# Nanobody variants against an MSP domain-containing protein from Strongyloidea

Target sequence: MSLTAEPSAADFAASGGASSHTLTNCCKDRLIFKVKSSNNDNYRVSPVFGFLSPGSTTTLEVIRTAGPIKEDKIVINFAVAPADATDAQAAYRSVQTIGNVTIPLFVA

Starting nanobody (VHH) sequence: QLQLVESGGGLVQAGGSMRLSCAASGSISNIRMGWHRQAPGKQRELVAAIRGGSTFYDDSVKGRFTISRDNTKNTVYLQMNSLKVEDTAVYYCARGFSSSYKAEYWGQGTQVTVSS

The starting site on this MSP domain-containing protein includes strand residues D11, T102, P104, F106 and A108 and loop residues S8, A9 and E71. Binder residues R32 in CDR1 and A49, R51, S54 and F56 in CDR2 gather around target F106, and both arginines form salt bridges with target D11. In CDR3, the backbone of binder S98 hydrogen-bonds to target S8, while binder framework residues D59 and K62 pair with target K73 and E71, respectively.

Structures and outcomes here are computed rather than measured, with each effect taken from a comparison of predicted interfaces. Each variant is made from, and judged against, the best design so far, called the working design. Numbering is sequential along each chain and follows no antibody scheme. Residues belong to the binder unless marked as the target's.

1. R51->Y with G53->E, both in CDR2, is predicted to bind much worse. R51 lies against target D11, F106 and A108 and pairs its charge with that aspartate, while G53 only grazes target I69 and V107. The variant cannot be placed reliably. Removing a positive charge and adding a negative one may suit the acidic partner poorly, though the two effects are not separated.

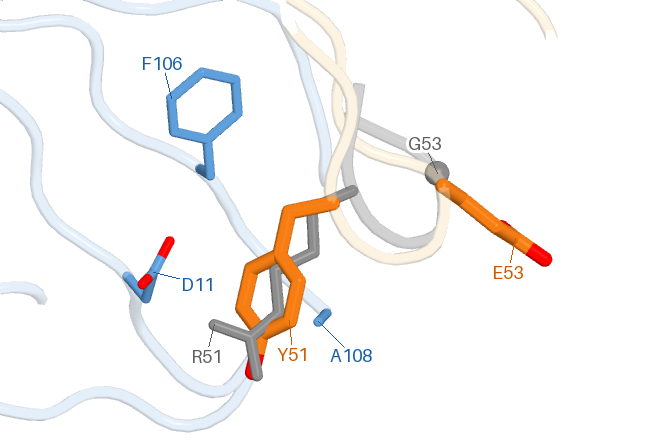
R51->Y and G53->E with target D11, F106 and A108; in close-ups, old side chains are gray, new ones orange and target residues blue. Each close-up shows one of several predicted models, with close polar atoms joined by dashes; the text follows the consensus of the predictions, so the two can differ.

2. S100->R in CDR3 is expected to enhance affinity. The serine has no lasting contact with the target, and the arginine only brushes target S8, so the contacts do not explain the gain. This variant becomes the working design.

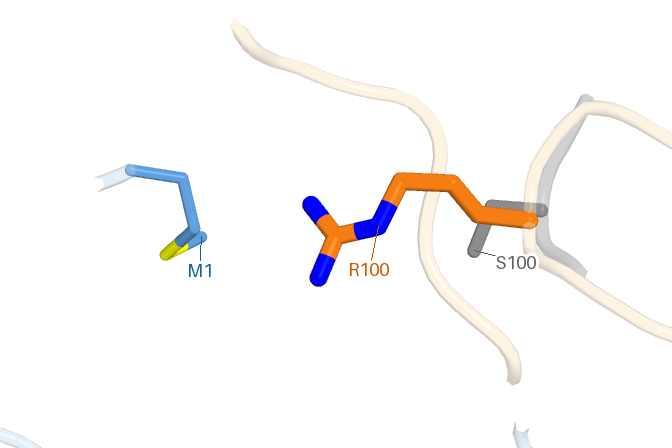
S100->R, shown with target M1.

3. F56->Y in CDR2 is disfavored by the calculation. The phenylalanine rests on target K73, T102, P104 and F106, and the tyrosine keeps all of these except the lysine. The added hydroxyl may be awkward to accommodate in this pose, since burying a polar group is costly without a hydrogen-bond partner. The working design is unchanged.

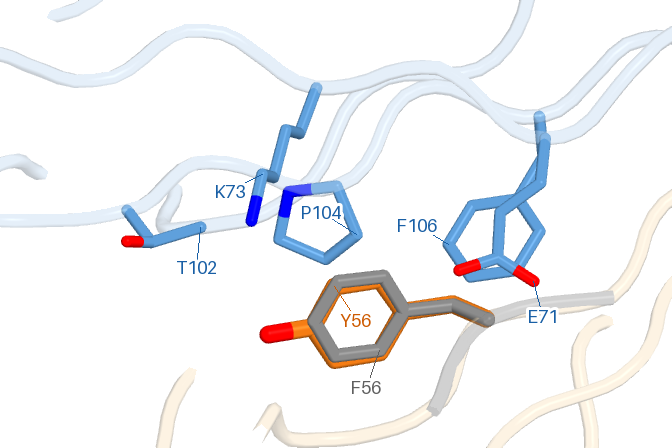
F56->Y beside target E71, K73, T102, P104 and F106.

4. R32->Y in CDR1 is predicted to be deleterious. The arginine contacts target A9 and F106 and forms a salt bridge with target D11. The tyrosine still reaches these residues, but replaces the bridge with hydrogen bonds to target D11 and to the backbone of target A10 and D11. The binder shifts, gaining contacts that include an E104 hydrogen bond to target S8, while CDR2 loses contacts with target F106, V107 and A108. Neutral hydrogen bonds seem an incomplete substitute for the charge pair, and R32 stays.

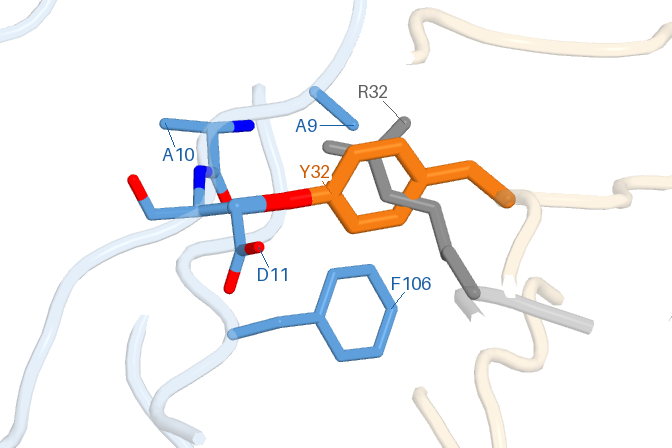
R32->Y with target A9, A10, D11 and F106.

5. The CDR2 pair G52->D and S54->F is expected to reduce affinity sharply. G52 makes no consistent contact, whereas S54 sits against target F106 and hydrogen-bonds to the backbone of target V107. No dependable pose emerges for the variant. Phenylalanine lacks the serine's hydroxyl, and replacing glycine restricts the loop backbone, so either mutation could be responsible. Neither is kept.

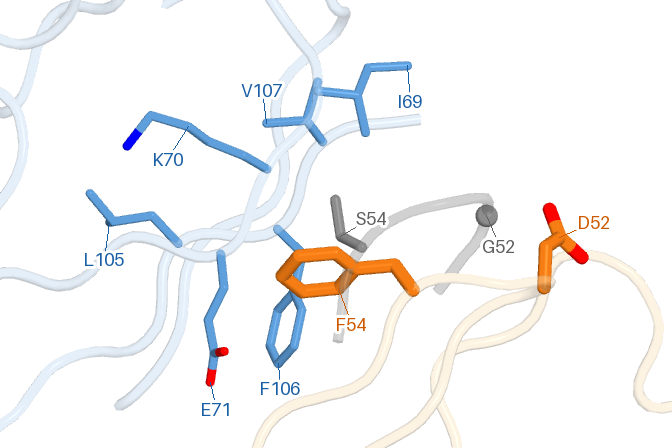
G52->D and S54->F with target I69, K70, E71, L105, F106 and V107.

6. F56->Y together with Y101->R in CDR3 is predicted to bind better. Y56 rests on target T102 and P104, without the phenylalanine's contacts to target K73 and F106. Position 101 has no stable contact before or after. The pose shifts: R32 now packs against target D11, and in the framework H36 hydrogen-bonds to target S8 and Q43 meets target T4. In exchange, R51 leaves target A108, S54 loses its bond to target V107, and D59 loses its bridge to target K73. Since F56->Y alone is disfavored in variant 3, Y101->R appears to make the difference, perhaps indirectly through the pose. Both mutations enter the working design.

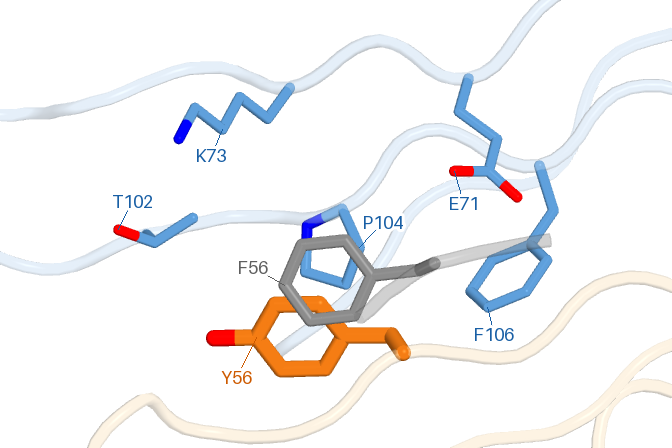
F56->Y among target E71, K73, T102, P104 and F106.

7. R51->H with Y56->R is strongly disfavored by the calculation. In the working design, R51 links target D11 and F106, and Y56 covers target T102 and P104. The variant's position is too uncertain to assign contacts. Histidine is shorter than arginine and mostly neutral, and arginine at 56 offers the target proline no aromatic ring, so both CDR2 contact points may suffer. The pair is dropped.

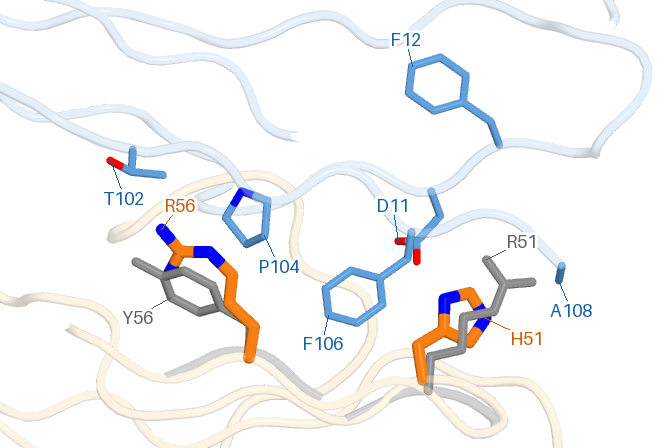
R51->H and Y56->R overlaid on the earlier pose, with target D11, F12, T102, P104, F106 and A108.

8. Combining I50->P and S54->L in CDR2 is predicted to be highly damaging. I50 makes only glancing contact with target F106, and S54 sits against the same ring. The variant has no well-defined binding mode. Proline removes a backbone hydrogen-bond donor and could distort the start of the loop, while leucine may be too large for the serine's place. Both are discarded.

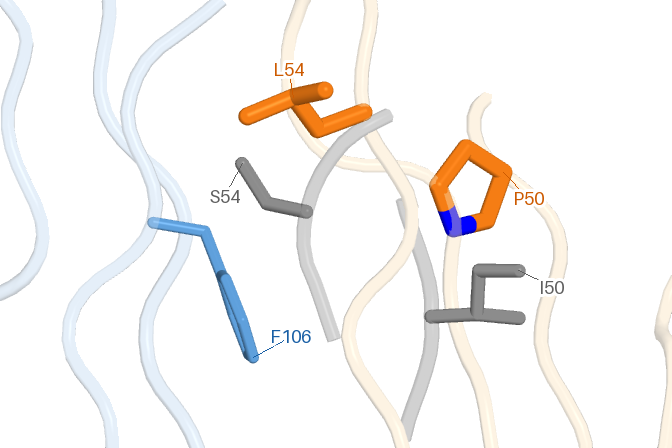
I50->P and S54->L with target F106.

9. S54->Y plus Y56->N is predicted to bind far worse. The original CDR2 residues together cover target T102, P104 and F106, and no trustworthy pose is found for their replacements. Crowding at 54, loss of the broad ring at 56, or both could spoil the fit to this largely nonpolar patch. The working design stands.

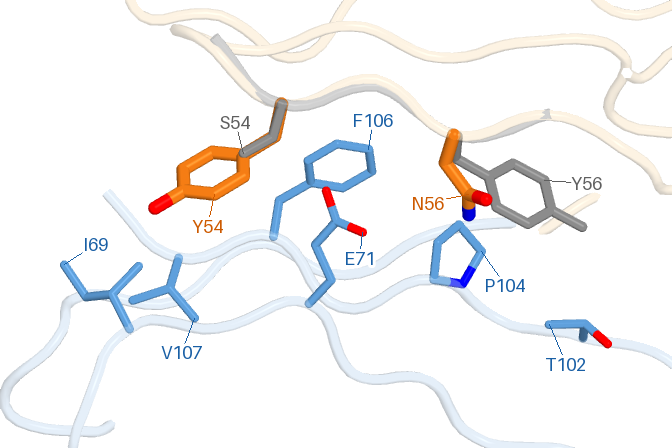
S54->Y and Y56->N overlaid on the earlier pose, with target I69, E71, T102, P104, F106 and V107.

10. In CDR3, F97->H with K102->M is expected to reduce affinity greatly. F97 skims target P7 and D11, and K102 skims target P7. After the mutations, H97 has no persistent contact, but M102 lies on target A9, P104 and F106 and bonds through its backbone to target S8. The binder shifts, gaining contacts with target E71, K73 and V107 but losing the R32 packing on target D11, the H36 bond to target S8 and the Q43 contact with target T4. The methionine may gain its contacts at the expense of a better overall arrangement. Neither mutation is retained.

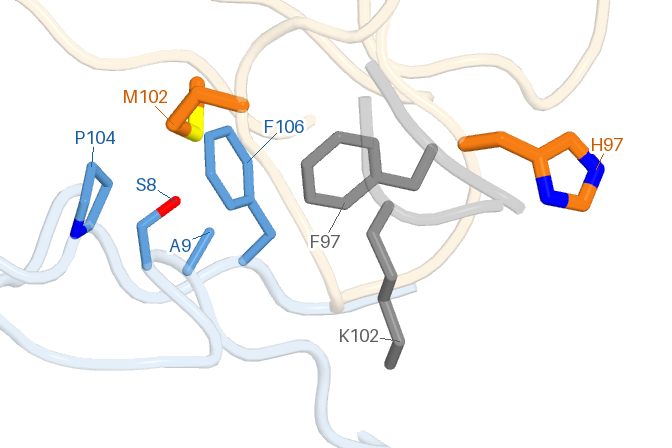
F97->H and K102->M with target S8, A9, P104 and F106, the old binder overlaid on the new pose.

11. E104->D in CDR3 is predicted to be strongly deleterious. The glutamate lies against target P7 and hydrogen-bonds to target S8, despite the nearby negative charge of target E6. The aspartate variant cannot be positioned with confidence. Its charge is the same but its side chain is one methylene shorter, which suggests that reach to the target loop matters. E104 stays.

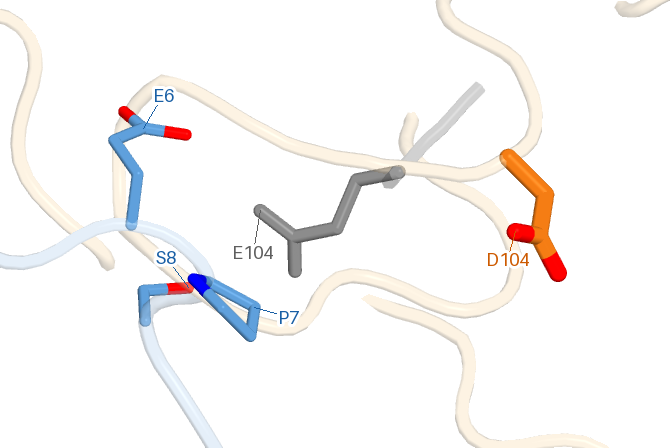
E104->D overlaid on the earlier pose, with target E6, P7 and S8.

12. R51->Y with Y56->H is heavily disfavored by the calculation. The binder adopts a different pose. Position 51 leaves target D11 and F106 for target K73, where the tyrosine packs and makes a backbone hydrogen bond. Position 56 keeps target P104 but trades target T102 for target S8 and A9. Losing the salt bridge may free CDR2 to settle less favorably, although the histidine could also contribute. The variant is set aside.

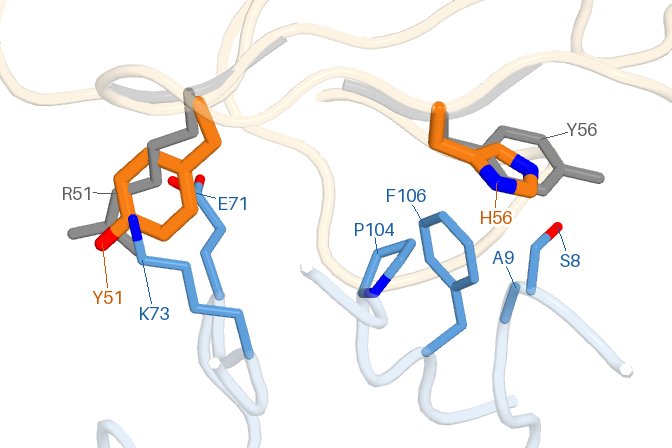
R51->Y and Y56->H with target S8, A9, E71, K73, P104 and F106, the old binder overlaid on the new pose.

13. Y56->P alone is predicted to bind much worse. The tyrosine covers target T102 and P104, whereas the proline variant yields no reliable complex. Proline both removes the aromatic surface and constrains the CDR2 backbone, and either could account for the result. Y56 remains.

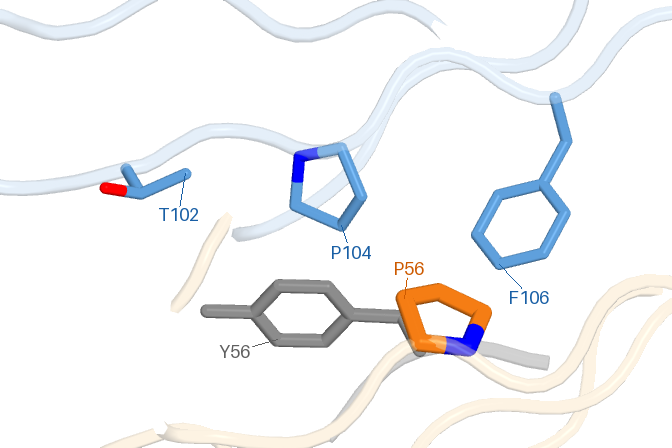
Y56->P overlaid on the earlier pose, with target T102, P104 and F106.

14. K102->N in CDR3 is predicted to be severely damaging. The lysine only just reaches target P7, yet the asparagine variant has no credible pose. So light a contact does not explain the loss, and a role in loop shape or charge balance is only a possibility. K102 is kept.

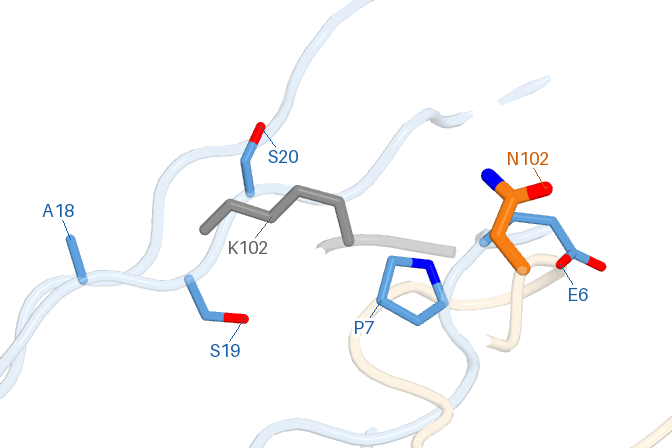
K102->N overlaid on the earlier pose, with target E6, P7, A18, S19 and S20.

15. F97->L with S98->R in CDR3 is favored by the calculation. F97 lightly touches target P7 and D11, and S98 no longer holds its starting bonds to target S8. Neither new residue contacts the target consistently, so the gain has no direct explanation and cannot be assigned to one mutation. Both are carried into the working design.

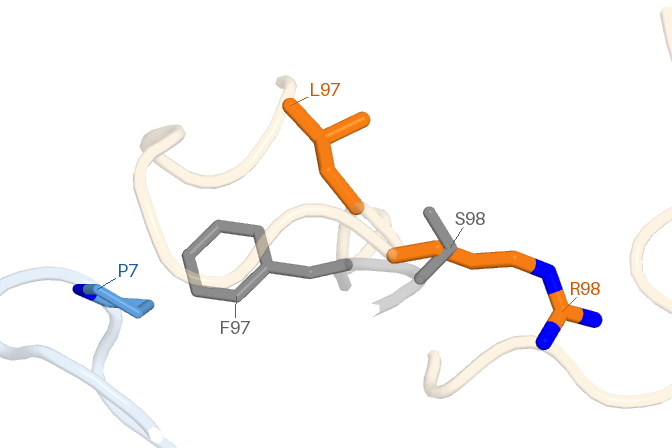
F97->L and S98->R with target P7.

16. R32->E in CDR1 with S54->L in CDR2 is expected to reduce affinity substantially. R32 now lies against target A9, D11 and F106, bonding to the alanine's backbone and bridging to the aspartate, while S54 adjoins target F106. The variant finds no dependable placement. Glutamate would put a negative charge next to target D11, a plausible source of repulsion, though the leucine may add to the harm. Neither is adopted.

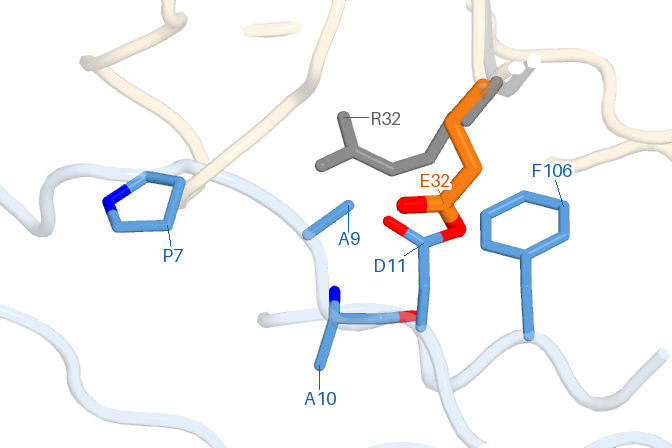
R32->E overlaid on the earlier pose, with target P7, A9, A10, D11 and F106.

17. A49->D in CDR2 with E104->H in CDR3 is predicted to be highly deleterious. A49 sits against target F106, and E104 rests on target P7 while hydrogen-bonding to both the side chain and backbone of target S8. The variant's pose is unresolved. Aspartate would press a charge against a nonpolar ring, and histidine may fail to reproduce the glutamate's bonds. The working design is unchanged.

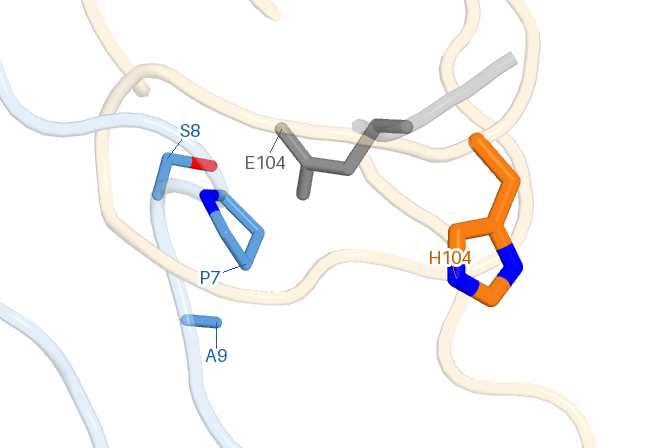
E104->H overlaid on the earlier pose, with target P7, S8 and A9.

18. R100->K in CDR3 is predicted to be neutral. The arginine has no steady partner in this pose, and the lysine merely brushes target A18 and S20. The R32 bond to the backbone of target A9 is lost with little apparent cost. Either basic residue seems acceptable at 100, and the working design keeps arginine.

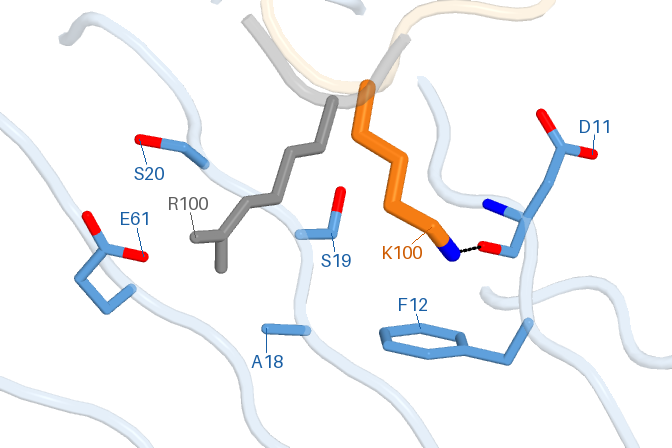
R100->K with target D11, F12, A18, S19, S20 and E61.

The best design overall is variant 15, which carries F56->Y, F97->L, S98->R, S100->R and Y101->R. It is predicted to bind far better than the starting nanobody, with moderate confidence in the modelled interface.

Final sequence: QLQLVESGGGLVQAGGSMRLSCAASGSISNIRMGWHRQAPGKQRELVAAIRGGSTYYDDSVKGRFTISRDNTKNTVYLQMNSLKVEDTAVYYCARGLRSRRKAEYWGQGTQVTVSS

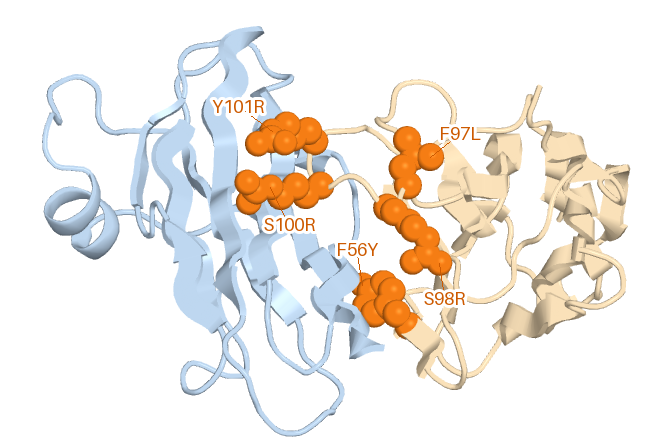
The whole final complex, with the target pale blue, the binder pale orange and side chains that differ from the start as orange spheres.

Against this target, the predictions favor a binder that surrounds target F106 while meeting target D11 with positive charge. Arginines at 32 and 51 do both jobs, with the small A49 and S54 beside the ring, and an aromatic residue at 56 covers target T102 and P104. Single mutations support the preferences at 32 and 56, while those at 49, 51 and 54 rest on paired mutations. Target P7 and S8 are best served by the longer acid, glutamate, at 104. The framework completes the modelled interface, with H36 bonding to target S8, L46 against target S8 and P104, and Q43 against target S2, T4 and C26, though none of these positions is varied.

The predictions also favor basic residues in CDR3 at 100, 101 and 102, and possibly 98, for reasons their sparse contacts do not reveal. They argue against neutral or acidic replacements for the arginines facing target D11, against shortening E104 and against proline at 56. With less certainty, they also disfavor bulk at 54, proline at 50 and new acidic residues in CDR2.